Mutating a minibinder against an EthD domain protein

Our target is an EthD domain-containing protein from Shimazuella alba, with this sequence: MIKSVIIYKNVENSDAFKQFYLHEILPRVKNITGIIGINITNILQQIREDVIPSIRGVQFIIELYFESEQTMNEVAHTFECQELMTIMKNEAPGEVTSLLGRQNTYTNSRQKFLYAPRWDNE

The site is a mostly helical surface, and we approach it with a minibinder of 92 residues, which starts out as: MNLEKFEEILKALSESPKGIFSRSDAWILKKAIKAKEKGEEFDIEKFEKMALNRLKMVKEAPDYYGLDDEKFEKYKKLYLAFLEALKEFNKE

The predicted pose of the binder on its target:
Amino acid sequence: MIKSVIIYKNVENSDAFKQFYLHEILPRVKNITGIIGINITNILQQIREDVIPSIRGVQFIIELYFESEQTMNEVAHTFECQELMTIMKNEAPGEVTSLLGRQNTYTNSRQKFLYAPRWDNE
Amino acid sequence: MNLEKFEEILKALSESPKGIFSRSDAWILKKAIKAKEKGEEFDIEKFEKMALNRLKMVKEAPDYYGLDDEKFEKYKKLYLAFLEALKEFNKE
Repeated sequence: MIKSVIIYKNVENSDAFKQFYLHEILPRVKNITGIIGINITNILQQIREDVIPSIRGVQFIIELYFESEQTMNEVAHTFECQELMTIMKNEAPGEVTSLLGRQNTYTNSRQKFLYAPRWDNE
Repeated sequence: MNLEKFEEILKALSESPKGIFSRSDAWILKKAIKAKEKGEEFDIEKFEKMALNRLKMVKEAPDYYGLDDEKFEKYKKLYLAFLEALKEFNKE
């Protein structure tokens, strides 16, 4: 699975960014064939202050998921994706950058038992 | 079909709240013109998909876009006129 990672930092108005996400980003993503998912992460705090200075002030991370690099490249040439990319770069408050990544997911099946216990008779 | 007419419509649309009805449309017009000069087809139907979604976005979030029903209908009429003019230009 391929993902585009869009990182926002030094966002002055966090509530305005959330409204921008809900009303301008999300509805456009839903209209783009080939984007199979979206996540937003609101950064609660930076746990270690002395790691990488360039990540200071990161507040939101948006992830767009694609089935393959080929699908992502095809989507990137659509009018709706070009509009989305322009909006995410130019219309959002704060500083923005993006990364391309390949996602590999490991599921710990043992944790399924630890987080799904019920009061059942066992 | 007159480029001055397109520019008048785009100027009126640029006054829409948050620029929702004018974003990238000048760029689309430039692409359609270049395609016609080369004798190539421009797929206006793909642009129309994006354009109709803008109308849906505003309809579903009127408070965010700051448009009452009367202003929405005014901009909707102008925007649909732009789309029809572009379709006619593309077929000439």

On one side of the site, the target presents Q19, H23, E24, P27, R28 and N31, facing the binder's third helix and the loop after it. On the other, it presents F79 beside the acidic E80 and E83, facing the binder's second and third helices. All the structures and binding effects here come from computation, not measurement.

We begin with K18Y. The binder's K18 sits in a loop and only grazes the target's E24. This mutant is predicted to bind far worse than the starting design, and it cannot be placed reliably on the target. So slight a contact does not explain so large a loss, and we keep the lysine.

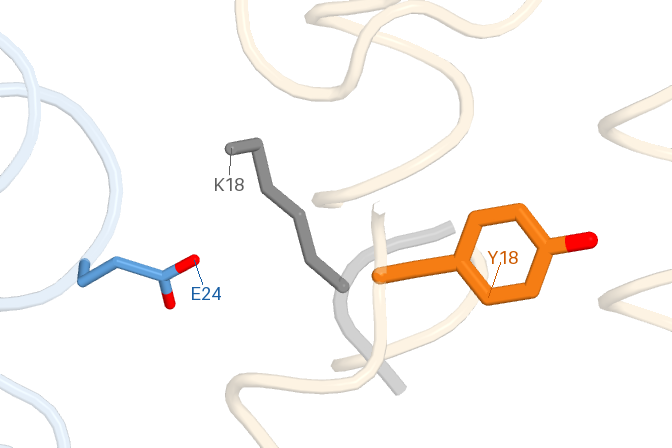
K18Y is shown near the target's E24, with the old side chain in gray, the new one in orange and the target in blue. In every panel, a dashed line is a polar contact in that particular model; the text counts only contacts that most of the models share.

Next is I28V, in the binder's second helix, where the isoleucine rests against the target's F79. Predicted binding is about the same. Valine, shorter by one carbon, makes no lasting contact with the target, and the binder's K49 loses its hydrogen bond to the backbone of the target's N31. Other binder residues surround that phenylalanine, which may make this contact dispensable. The isoleucine stays.

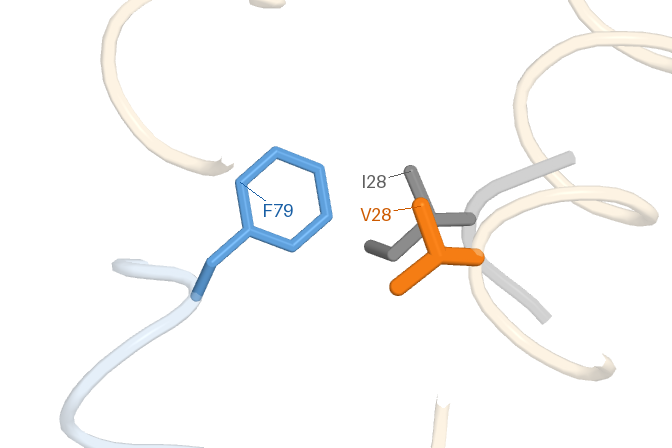
I28V is shown with the target's F79.

M57K changes a methionine in the binder's third helix that lies across the target's P27 and R28. The prediction is for much worse binding, with no dependable arrangement of the two proteins. A likely reason is that lysine replaces a nonpolar contact with a positive charge beside an arginine.

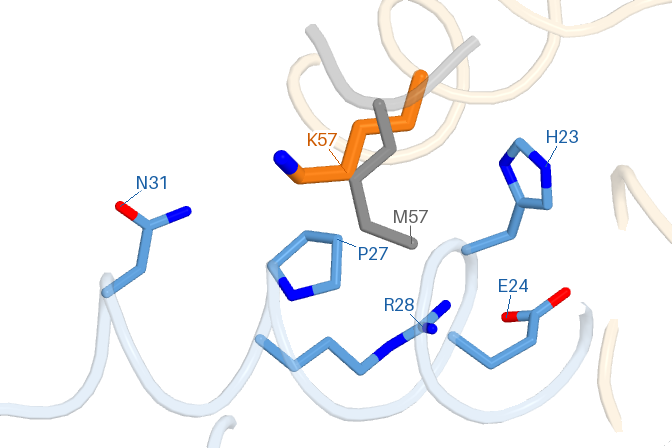
M57K is shown with the target's H23, E24, P27, R28 and N31.

Now take Y64E, in the loop after that helix. The tyrosine leans on the target's Q19, H23 and E24, and forms a hydrogen bond with that glutamate. The mutant is expected to bind far worse, and its position on the target is uncertain. Presumably it misses the ring's broad surface, and it also brings one acid up to another.

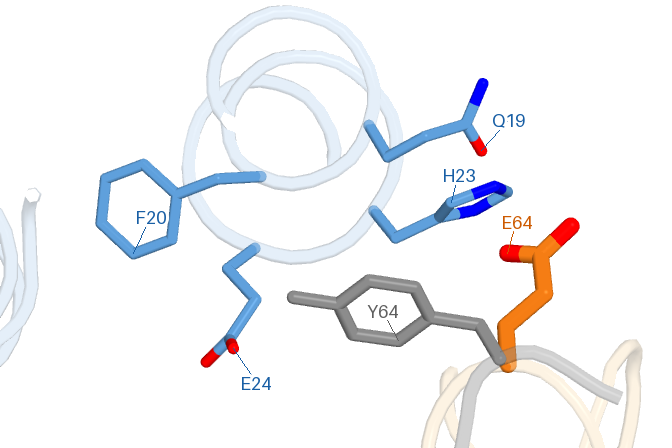
Y64E is overlaid on the earlier design's pose, with the target's Q19, F20, H23 and E24.

Back in the third helix, we try R54A. This arginine forms a salt bridge with the target's E83, but also lies near the target's R28, which shares its charge. Modelled binding is far worse, and no trustworthy complex emerges. Alanine removes the attraction and the repulsion together, so the salt bridge seems to be worth more than the repulsion costs.

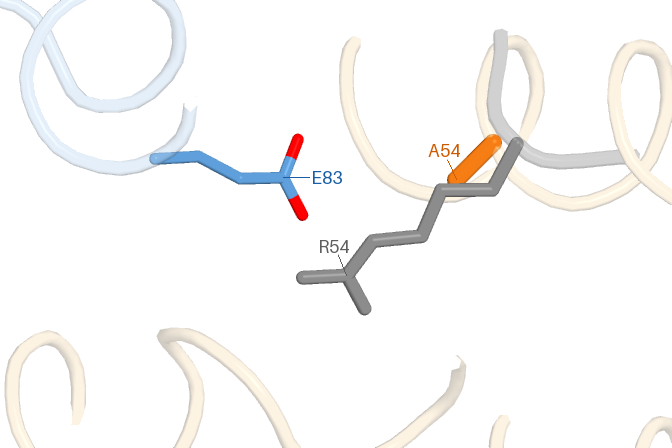
R54A is shown with the target's E83.

Y64S puts a small hydroxyl-bearing residue in place of the tyrosine that covers the target's Q19, H23 and E24. It is predicted to bind much worse than the start. We have no reliable contacts to inspect, but serine is probably too short to cover that surface or to deliver its hydroxyl to the same spot.

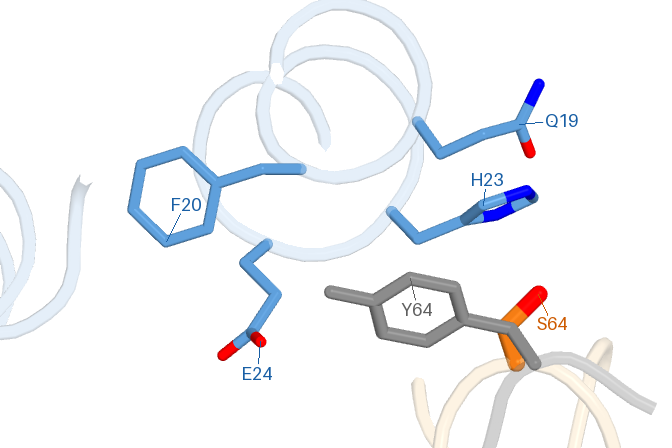
Y64S is overlaid on the earlier design's pose, with the target's Q19, F20, H23 and E24.

One step along the binder's loop comes Y65E. This tyrosine makes a hydrogen bond to the backbone of the target's H23 and rests against the target's E24. Computed binding is far worse, with no clear placement of the binder. A charged glutamate cannot donate a hydrogen bond as tyrosine can, and the nearby acid may repel it.

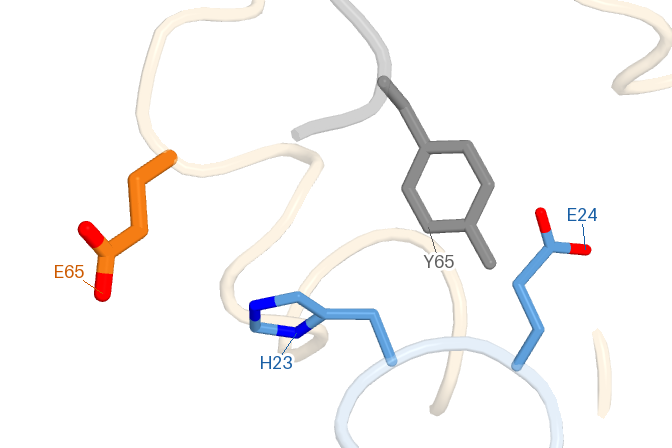
Y65E is overlaid on the earlier design's pose, with the target's H23 and E24.

With M57Q, the methionine on the target's P27 and R28 becomes a neutral, polar residue of similar length. The mutant is predicted to bind far worse, and its bound structure is in doubt. Charge alone therefore cannot account for both mutations here. Lysine and glutamine each have a polar tip, which suggests that this patch prefers a nonpolar partner.

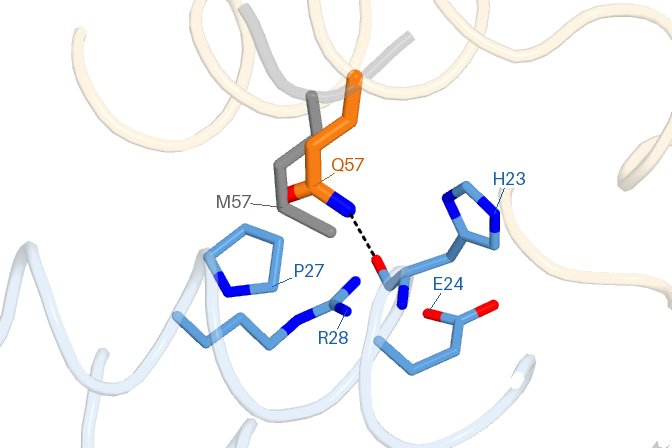
M57Q is shown with the target's H23, E24, P27 and R28.

A61N enlarges a loop alanine of the binder that sits against the target's H23. The calculation gives much worse binding and no convincing fit. Asparagine may be too bulky or too polar for this close approach, though a single substitution cannot tell us which.

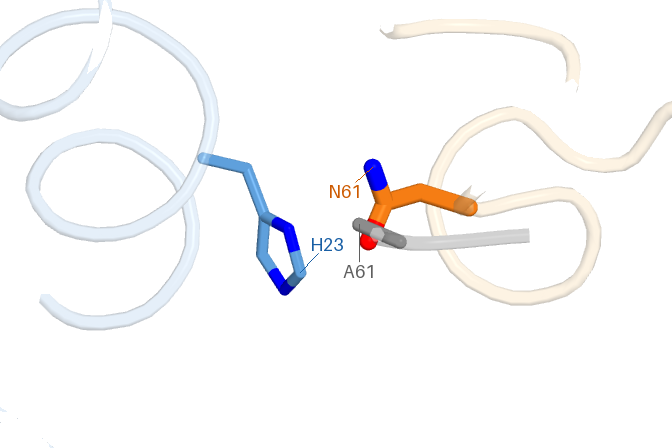
A61N is shown with the target's H23.

What about Y64M, which offers the target's Q19, H23 and E24 a flexible, nonpolar chain in place of the tyrosine? Binding is predicted to be far worse, and the complex is too uncertain to read. Being greasy is apparently not enough, as methionine has neither the flat ring nor the hydroxyl.

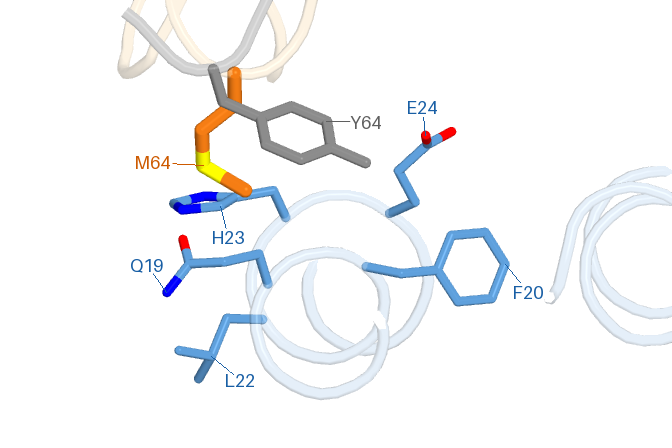
Y64M is overlaid on the earlier design's pose, with the target's Q19, F20, L22, H23 and E24.

Y64H substitutes a smaller aromatic ring for the same tyrosine, with its packing and its hydrogen bond to the target's E24. This too is expected to bind far worse, without a well-defined position on the target. Histidine can donate a hydrogen bond, but it may lack the reach to do so here.

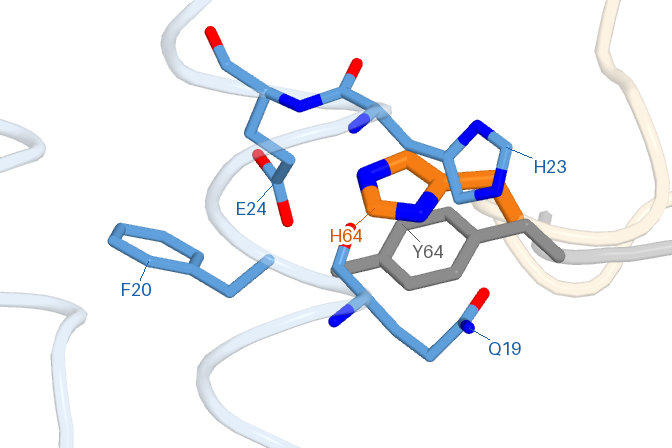
Y64H is overlaid on the earlier design's pose, with the target's Q19, F20, H23 and E24.

Y64D places a short acid where the tyrosine meets the target's Q19, H23 and E24. The predicted result is far worse binding, again with no credible complex. Repulsion may contribute, but neutral replacements also fare badly, so the common cause is more likely the loss of a large ring tipped with a hydroxyl. The starting design remains the best design so far.

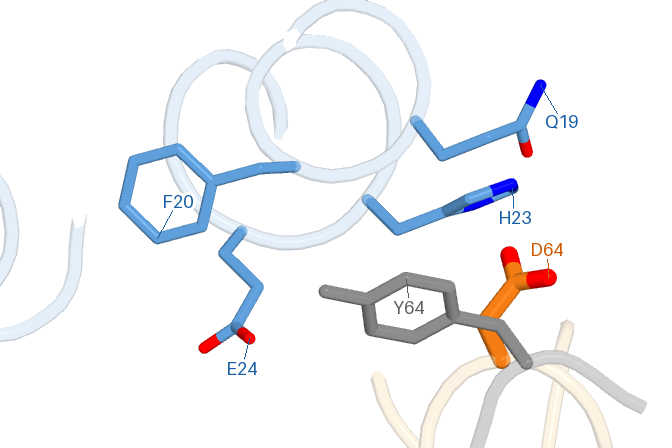
Y64D is overlaid on the earlier design's pose, with the target's Q19, F20, H23 and E24.

R54K returns us to the binder arginine that pairs with the target's E83 and lies near the target's R28. This mutant is predicted to bind better. Lysine keeps the salt bridge, nestles against E83 and is no longer close to R28. Elsewhere, the binder's S24 gains a hydrogen bond to E83, while its I28 and K46 come away from the target's F79 and its K49 loses the backbone hydrogen bond to the target's N31. Taken with the alanine result, this suggests that the position needs a positive charge, and that lysine supplies it with less repulsion. We carry R54K forward.

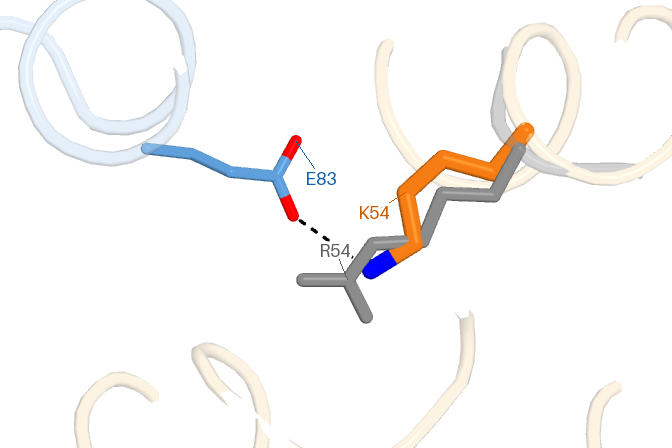
R54K is shown with the target's E83.

On that background we try N53D, in the third helix. The asparagine forms a hydrogen bond with the backbone of the target's P27 and lies against the target's N31. Compared with the best design so far, predicted binding is worse. Aspartate only brushes N31, probably because it has no amide to donate to a backbone carbonyl. The binder's K46 gains contact with the target's F79 and a salt bridge to the target's E80. However, the binder's R23 loses a salt bridge to the target's E91, and its Y65 loses the hydrogen bond to the target's H23. We keep the asparagine.

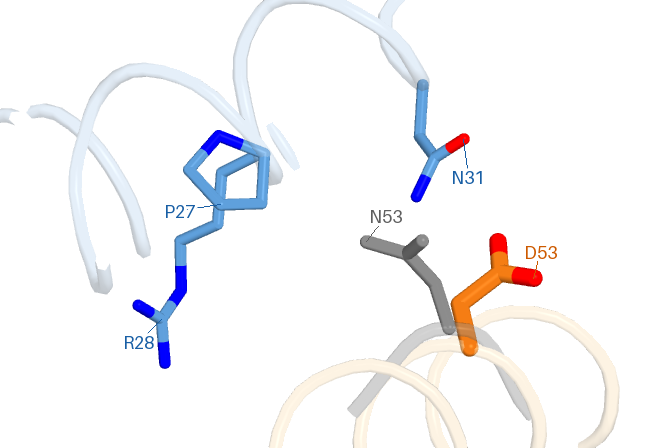
N53D is shown with the target's P27, R28 and N31.

Y65F removes just the hydroxyl from the loop tyrosine that bonds to the backbone of the target's H23. The mutant is computed to bind far worse than the best design so far, and it cannot be positioned with any certainty. Since the ring is still there, the hydrogen bond looks like the important feature, a reading that also fits Y65E.

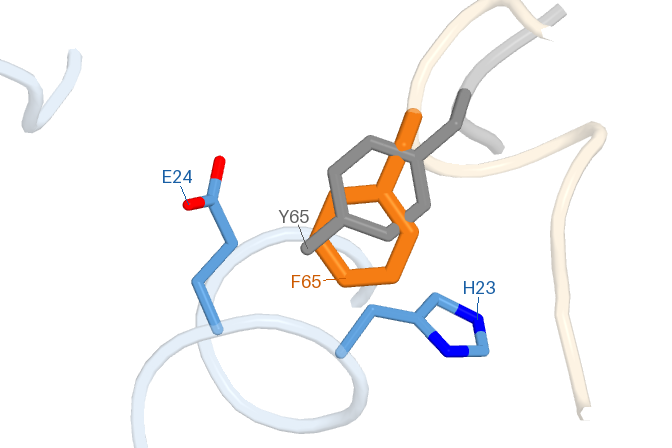
Y65F is overlaid on the earlier design's pose, with the target's H23 and E24.

K46N alters a lysine in the third helix that, in the best design so far, only skims the target's T78 and E80. Predicted binding is far better. The asparagine sits against the target's F79 and forms hydrogen bonds with its backbone and with E80. The binder's K49 also settles against E80 and regains its bond to the backbone of the target's N31. A short amide seems to fit where the long, flexible lysine finds little to hold. K46N joins R54K.

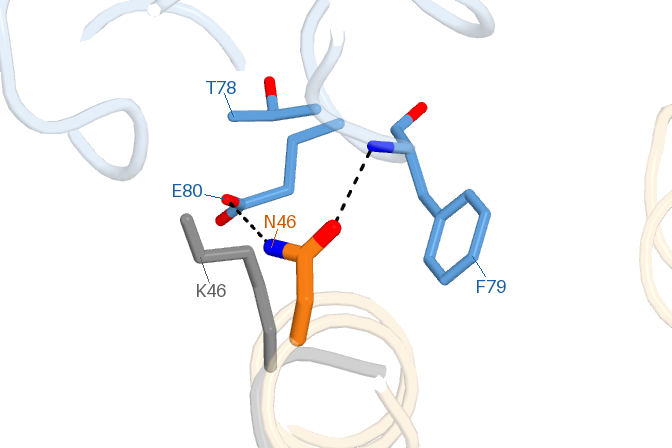
K46N is shown with the target's T78, F79 and E80.

S24I takes us to the binder's second helix, where the serine now touches the target's E83 and makes a hydrogen bond with it. The mutant is expected to bind better than R54K+K46N. Isoleucine gives up the hydrogen bond but still presses on E83, and the binder's N46 gains a bond to the backbone of the target's E80. The binder's D25 also comes near E83, an acid beside an acid. Better packing and the new backbone bond may outweigh these costs, and we keep the mutation.

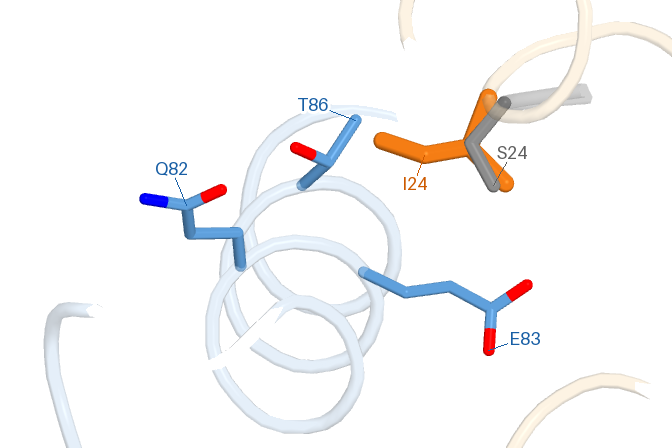
S24I is shown with the target's Q82, E83 and T86.

The best design overall is S24I+K46N+R54K, which is predicted to bind far better than the start and has a confidently modelled interface. Its sequence is: MNLEKFEEILKALSESPKGIFSRIDAWILKKAIKAKEKGEEFDIENFEKMALNKLKMVKEAPDYYGLDDEKFEKYKKLYLAFLEALKEFNKE

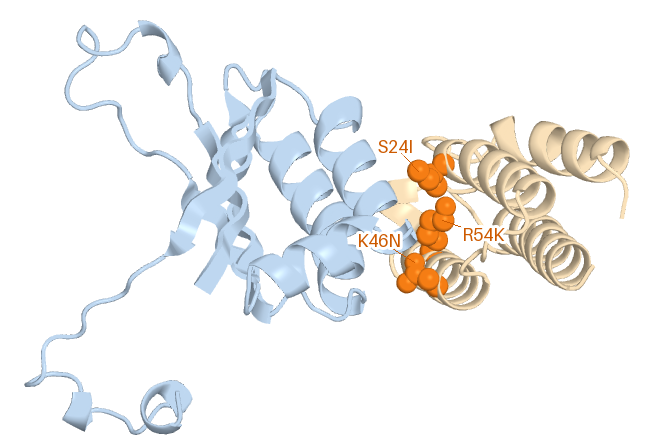
The final complex is shown with the target in pale blue, the binder in pale orange and the side chains changed by S24I+K46N+R54K as orange spheres.

So what does this target want? Along its stretch from Q19 to N31, the predictions favor a binder with tyrosines at 64 and 65, a small alanine at 61, a nonpolar methionine at 57 and an asparagine at 53 to bond with the target's backbone. They argue against acids at binder positions 53, 64 and 65, polar tips at 57, and even close substitutes for either tyrosine. They also disfavor tyrosine in place of the binder's K18, for reasons the contacts leave open.

Around the target's F79, E80 and E83, the predictions favor a short amide at binder position 46, isoleucine over serine at 24, and a positive charge at 54, preferably a lysine that stays clear of the target's R28. Either isoleucine or valine appears to serve at 28, but giving up the salt bridge at 54 is a change to avoid.